The surface this nanobody covers is a mostly helical face of an archaeal HEPN domain-containing protein, where aromatic side chains lie among polar and charged ones, with loops along the edges. Nothing here has been tested at the bench: the structures and all effects on binding are computed predictions.

The target sequence is: MREEAERWLKQSKADMKTAEDCFKDGNYYASAFFCQQAVEKALKALYIIRRKDFPPRTHNLLDLSLNLSLPEEVLRVARNLTPEFIVSRYPDAAGGVPAELYDKEKTERILELTRRFFEWLKKELEAS

The starting nanobody is: EVQLVESGGGLVQAGGSLRLSCVASGINIGDNTMAWYRQPPGNERDWVATILGNILMYADSVKGRFTVSRDNAKNTLYLQMNSLEPEDTATYYCWDNDNEIWGQGTLVTVSS

In silico complex, binder last:
Amino acid sequence: MREEAERWLKQSKADMKTAEDCFKDGNYYASAFFCQQAVEKALKALYIIRRKDFPPRTHNLLDLSLNLSLPEEVLRVARNLTPEFIVSRYPDAAGGVPAELYDKEKTERILELTRRFFEWLKKELEAS
Amino acid sequence: EVQLVESGGGLVQAGGSLRLSCVASGINIGDNTMAWYRQPPGNERDWVATILGNILMYADSVKGRFTVSRDNAKNTLYLQMNSLEPEDTATYYCWDNDNEIWGQGTLVTVSS
């Protein structure tokens, strides 16, 4: 189980690096996507560490965070990384291009929240 | 049991084109987030492209030259690589993000 948690953390770190690189390149939707992926993998690693069991098969960050009884600052990150805006205007394929819904300002805010999450996680893992 | 098998790699001259295939079994690729990564010799594995439903995402270094696609009837993910450069030399890996499974990789060598 520890090897699996370390694998999740390694993948989480790689996704965070990809998110930062995408932001620098103006690839804002991909940056936000990889922020969500980085946090998801980190939460699954934390689940293994805390519960000593396989993480749930969910991609829902809020569900993972609530299952772990995590503090409000983590829940806020989970809510801001949920892609509810993807389904916003049109049910068909001609509408709702997700890449056009992300701008620099929104993505920068997501990155800042994601960085605060990893600062929190580092302290949490050190206290263990 | 999920398996991903890449093919289509080889030696190609700069400016050329190549199409990689990743045949999946044990999953339905249309339901999953699928990606291509590459590992240049002596370097870490880098993200190349992701397909999530109808959303296509590309690393800046390949944007405009590479196209990710899939054929759900053949359960196959593709990477069309055009205007290849020597810097594109790498082992290319198919990745199933949902099951977290890698393929075995296919080597692409771009000569000057």

Residues are numbered sequentially along each chain, without an antibody numbering scheme. In the starting model, the binder's framework residue W47 lies against target T18, C22 and F34, while its D60 sits near target D25, a like charge. From the binder's CDR2, L52, I55 and M57 cover the area around target Y29, A30 and F33. From CDR3, N97 hydrogen-bonds to target Q37, and E100 rests on target W8.

Each variant is made from the best design so far, called the template, and compared with it. Replacements always refer to the binder.

The D98S variant is predicted to lose affinity for the target. In the template, this CDR3 aspartate only grazes target H59. Serine is shorter and uncharged, and with it the model cannot place the binder reliably, so there are no new contacts to read. The acid may matter electrostatically or help shape the loop, but so faint a contact does not explain the loss.

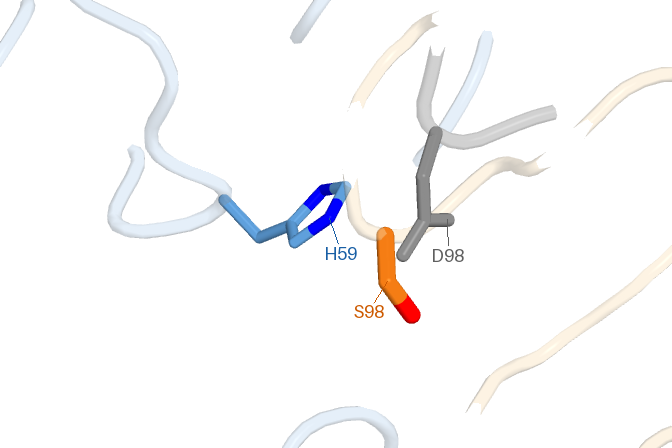
D98S beside target H59, with the old side chain in gray, the new one in orange and the target in blue. Here and below, any dashes link polar atoms that lie close in one sampled model; some don't hold up in repeat predictions, and the text doesn't count them.

For L52N, the predicted effect on binding is unfavorable. The CDR2 leucine starts out against the ring of target F33, and the variant has no dependable placement. Asparagine is close to leucine in size, but its amide needs hydrogen-bond partners. A phenyl ring offers little in exchange for the water an amide gives up, which may account for the result.

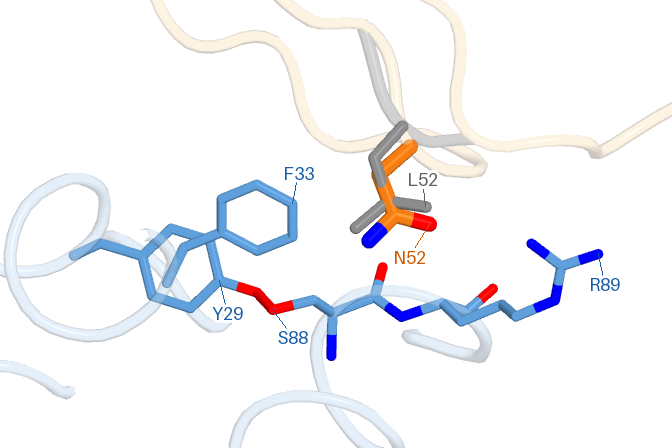
L52N with target Y29, F33, S88 and R89.

Modeling suggests that, upon L52P+I55L, the binder loses a great deal of affinity. In the template, L52 meets target F33, and I55 meets target Y29 and P98. Both new residues are nonpolar, yet the docking becomes uncertain. Proline restricts the backbone and removes its NH, while leucine branches at a different carbon from isoleucine. Either could disturb CDR2, and the pair does not tell us which is responsible.

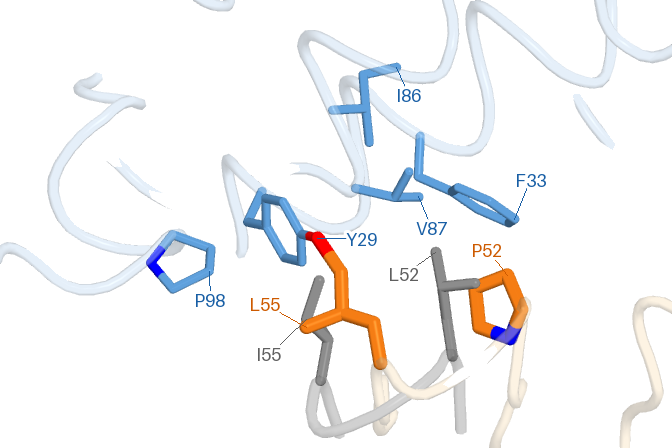
L52P+I55L with target Y29, F33, I86, V87 and P98.

If the binder carries M57L, it is expected to bind much less strongly. This CDR2 methionine lies across target Y29, A30 and F33, a small residue flanked by two rings. With leucine, no convincing arrangement of the complex emerges. The side chain is still hydrophobic, so shape is the likelier issue: leucine is shorter and forks early, and may not reach across the same patch.

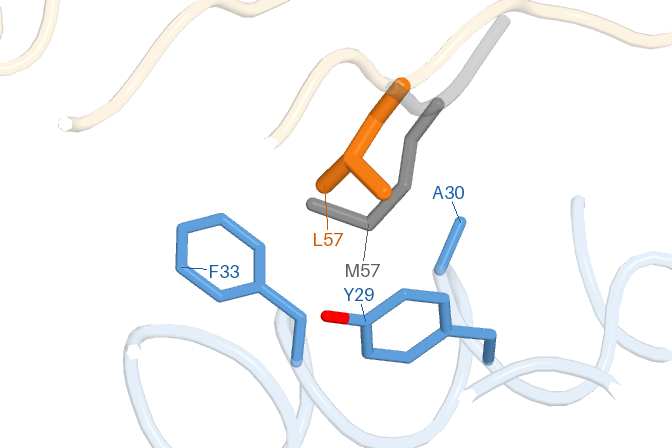
M57L with target Y29, A30 and F33.

With Y58K, the binder's predicted hold on the target loosens. Y58, in CDR2, makes a backbone hydrogen bond to target N27. Lysine has the same backbone atoms and could in principle keep that bond, but the variant's position on the target is unresolved. The contacts leave this loss unexplained, though the tyrosine ring may support the binder's own structure.

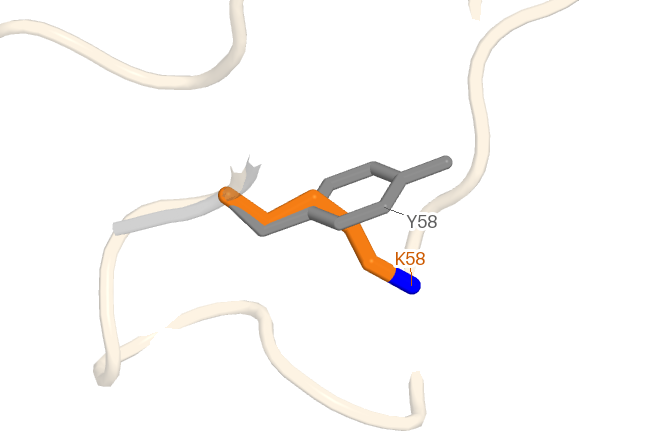
Y58K, with no target residue near enough to be drawn.

The T50N variant should, by prediction, bind far less tightly than the template. T50, in CDR2, only brushes target F34, and the model finds no trustworthy fit once it is replaced. Asparagine gives up threonine's methyl group and brings a larger polar group toward the aromatic patch. That may be costly in a sheltered spot, even where the original residue makes little contact.

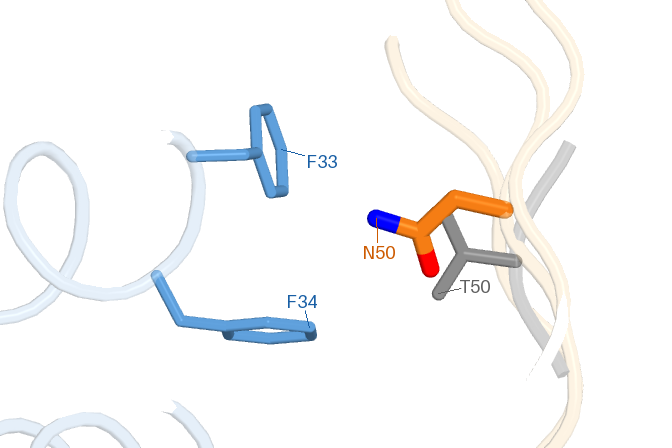
T50N with target F33 and F34.

The Y58L+D98Y variant is predicted to lose much of its affinity. It alters both the residue whose backbone bonds to target N27 and the one that skims target H59, and it cannot be docked with any assurance. One site loses a ring, while the other trades a small acid for a bulky aromatic. Each position has already proved sensitive alone, so the blame cannot be assigned to one.

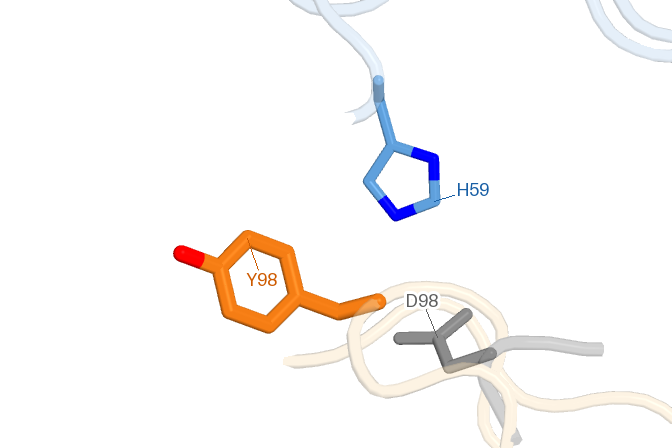
The D98Y replacement beside target H59.

For N97G, the computed effect is strongly unfavorable. The CDR3 asparagine hydrogen-bonds to target Q37, a natural pairing because each amide can both donate and accept. Glycine has no side chain to make that bond, and it also makes the loop more flexible. Both changes could contribute, although the variant's placement is too uncertain to check.

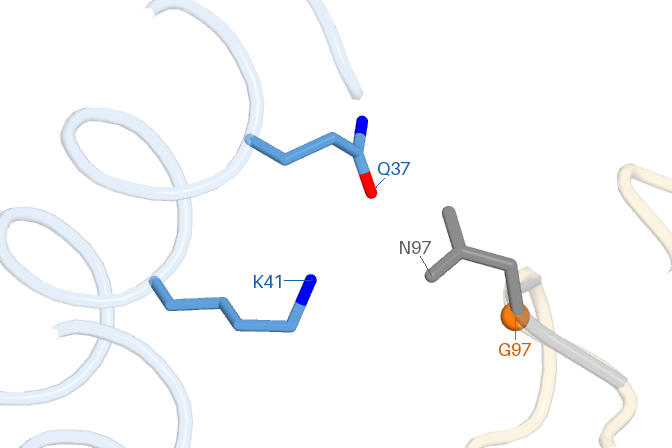
N97G, laid onto the earlier design's pose, with target Q37 and K41.

Modeling suggests that D98N costs the binder a large amount of affinity. Asparagine nearly preserves the shape of the aspartate beside target H59, yet the complex again becomes ill-defined. Every replacement tried here removes the negative charge, which points to a role for the carboxylate. That remains an inference, and the contacts do not say why asparagine fares worse than serine.

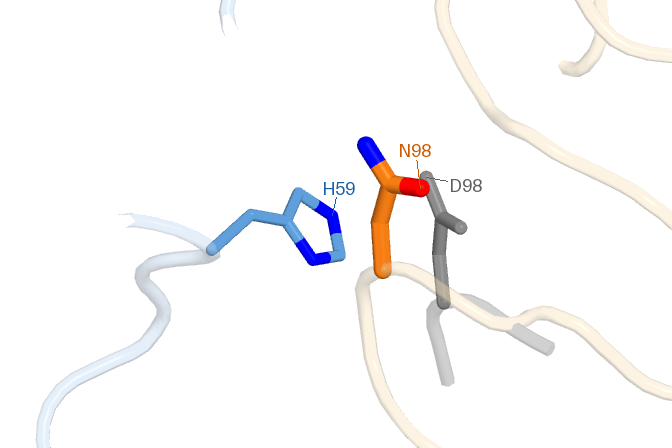
D98N beside target H59.

If the binder carries I55M+N99D, it is expected to bind more strongly. At position 55, methionine keeps the contact with target Y29 and exchanges target P98 for F85. In CDR3, N99 has no consistent partner, whereas D99 forms a salt bridge with target R57. A flexible nonpolar chain suits aromatic neighbors, and a carboxylate suits arginine, so either replacement could help. Both are carried into the new template.

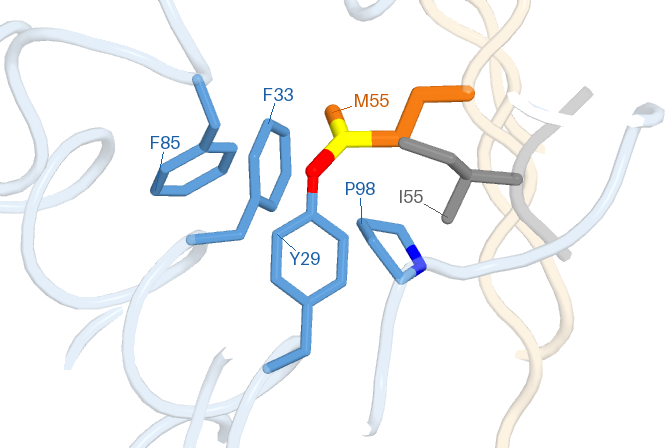
The I55M replacement with target Y29, F33, F85 and P98.

With T33I, the predicted hold on the target tightens greatly. The binder's CDR1 threonine is barely within reach of target F33, while isoleucine settles against both that ring and target H59. It keeps threonine's branching, removes the hydroxyl and extends one carbon farther, probably filling a gap with nonpolar surface. A contact that binder L52 has been making with target R89 disappears, but the balance is still favorable. I33 joins the template.

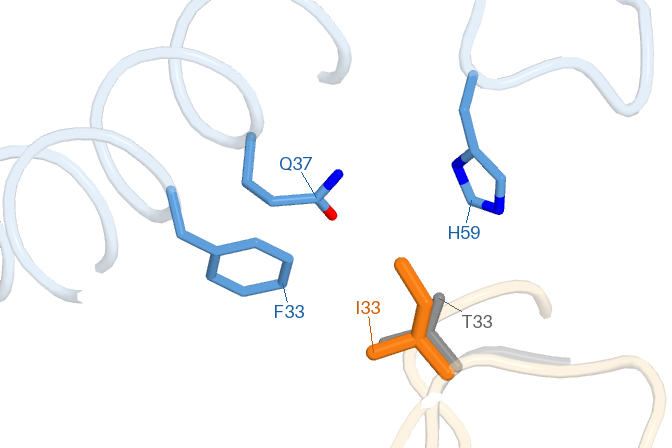
T33I with target F33, Q37 and H59.

The E100D variant should bind less tightly than the template, according to the model. The CDR3 glutamate lies along target W8 and Q11. Aspartate, one methylene shorter, gives up those contacts and forms a salt bridge with target R7. An exposed ion pair competes with water, so it may be worth less than the packing it replaces. The template keeps E100.

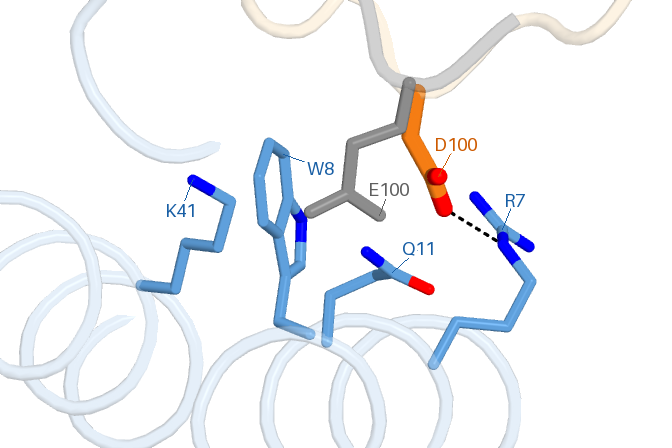
E100D with target R7, W8, Q11 and K41.

The I33V variant is predicted to suffer a large loss of affinity. Valine is one carbon smaller, and the close contacts with target F33 and H59 become marginal. Binder D60 also comes near the like charge of target D25. Since valine resembles threonine in size and both do much worse than isoleucine, reach appears to matter here: being nonpolar is not enough.

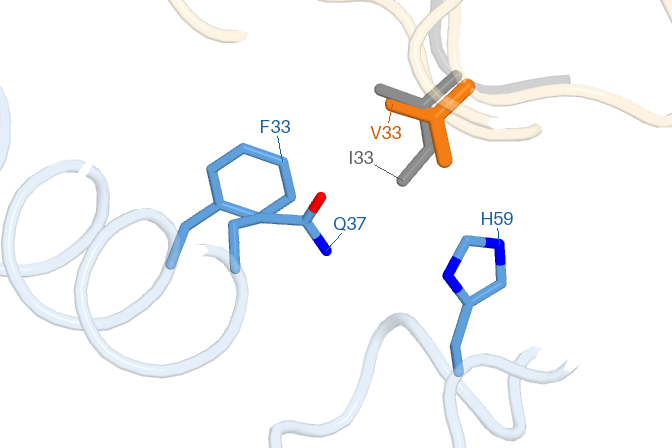
I33V with target F33, Q37 and H59.

For M55T, the predicted effect on binding is about neutral. Threonine stays against target Y29, loses target F85 and adds a hydrogen bond to the backbone of target S88. Elsewhere, binder L52 regains target R89, while binder D60 approaches target D25. These gains and losses may cancel, and the D60 repulsion alone seems unlikely to explain the large drop with I33V. The template retains M55.

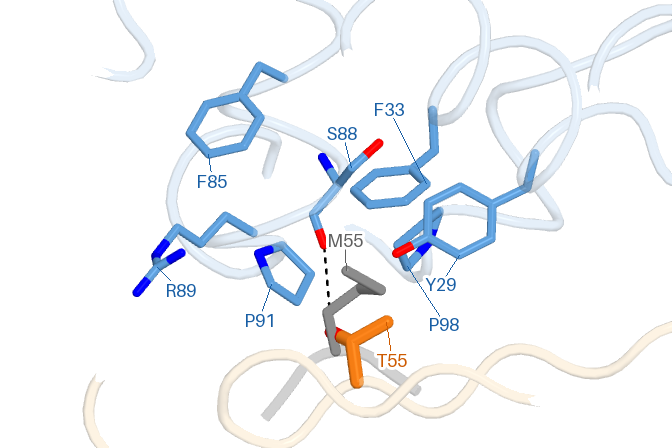
M55T with target Y29, F33, F85, S88, R89, P91 and P98.

Modeling suggests that, upon E100L, the binder gains affinity. Leucine keeps the glutamate's contacts with target W8 and Q11, adds contacts with target R7 and K41, and makes a backbone hydrogen bond to R7. Arginine and lysine have long hydrocarbon stems, which together with tryptophan can cradle a nonpolar side chain. Read alongside E100D, this suggests that the site rewards packing more than charge pairing. L100 is carried forward.

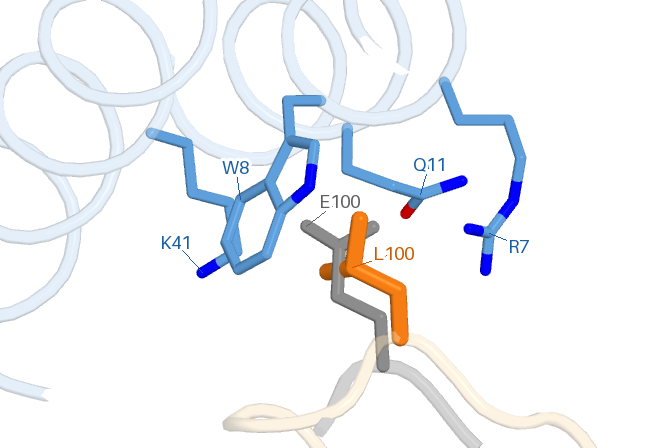
E100L with target R7, W8, Q11 and K41.

If the binder carries T50P+M57F, it is expected to bind about as strongly as the template. T50 by now rests against target F33, and proline does likewise. Phenylalanine covers target Y29, A30 and F33, just as methionine does. However, the backbone bond from binder Y58 to target N27 is lost, and binder D98 comes near the like charge of target E40. A compact nonpolar residue at 50 and a far-reaching one at 57 fit the earlier reasoning, although they are tested only together and on a different template. Neither is kept.

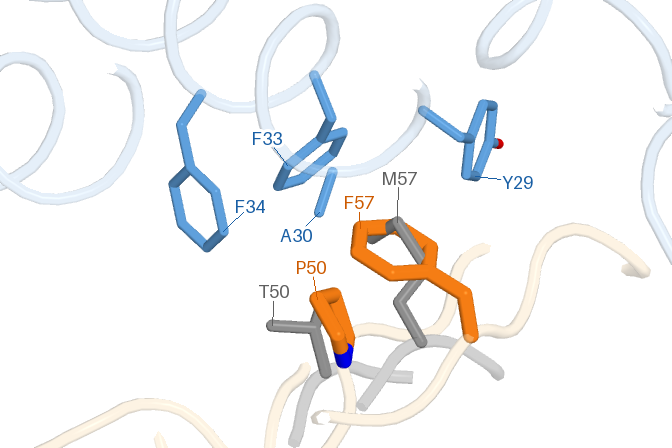
T50P+M57F with target Y29, A30, F33 and F34.

The best design is therefore T33I+I55M+N99D+E100L, which is predicted to bind far better than the starting nanobody and has a confidently modeled interface.

Its sequence is: EVQLVESGGGLVQAGGSLRLSCVASGINIGDNIMAWYRQPPGNERDWVATILGNMLMYADSVKGRFTVSRDNAKNTLYLQMNSLEPEDTATYYCWDNDDLIWGQGTLVTVSS

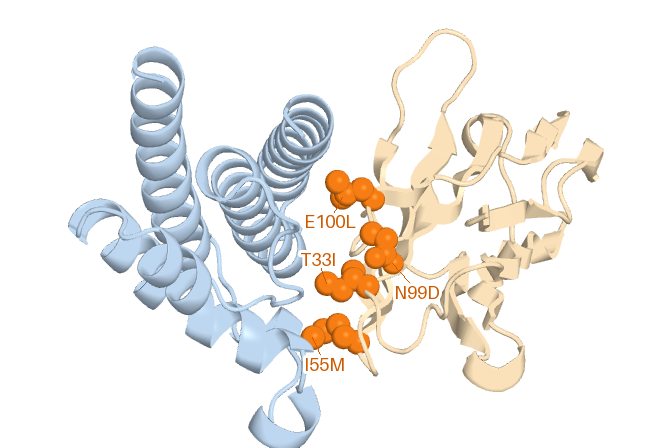
The final complex, with the target in pale blue, the binder in pale orange and the side chains that differ from the start as orange spheres.

For this target, the predictions favor close nonpolar coverage of the patch formed by its Y29, A30, F33 and F34. Binder position 33 does best with isoleucine, long enough to reach target F33 and H59. Position 57 suits methionine, or phenylalanine when paired with P50, while W47, left unchanged throughout, covers the neighboring surface. Position 55 is more forgiving, accepting methionine or threonine beside target Y29. L52, which ends up against target R89, and Y58, whose backbone bonds to target N27, are best left in place.

In CDR3, the models favor N97 for hydrogen bonds to target Q37 and K41, an aspartate at 98, and leucine at 100 against target W8 and the stems of R7 and K41. D99 supplies a salt bridge to target R57, though its benefit is never separated from that of M55. They disfavor shortening the side chains at 33, 57 or 97, putting asparagine at 50 or 52, removing the charge at 98, and trading the packing at 100 for a salt bridge.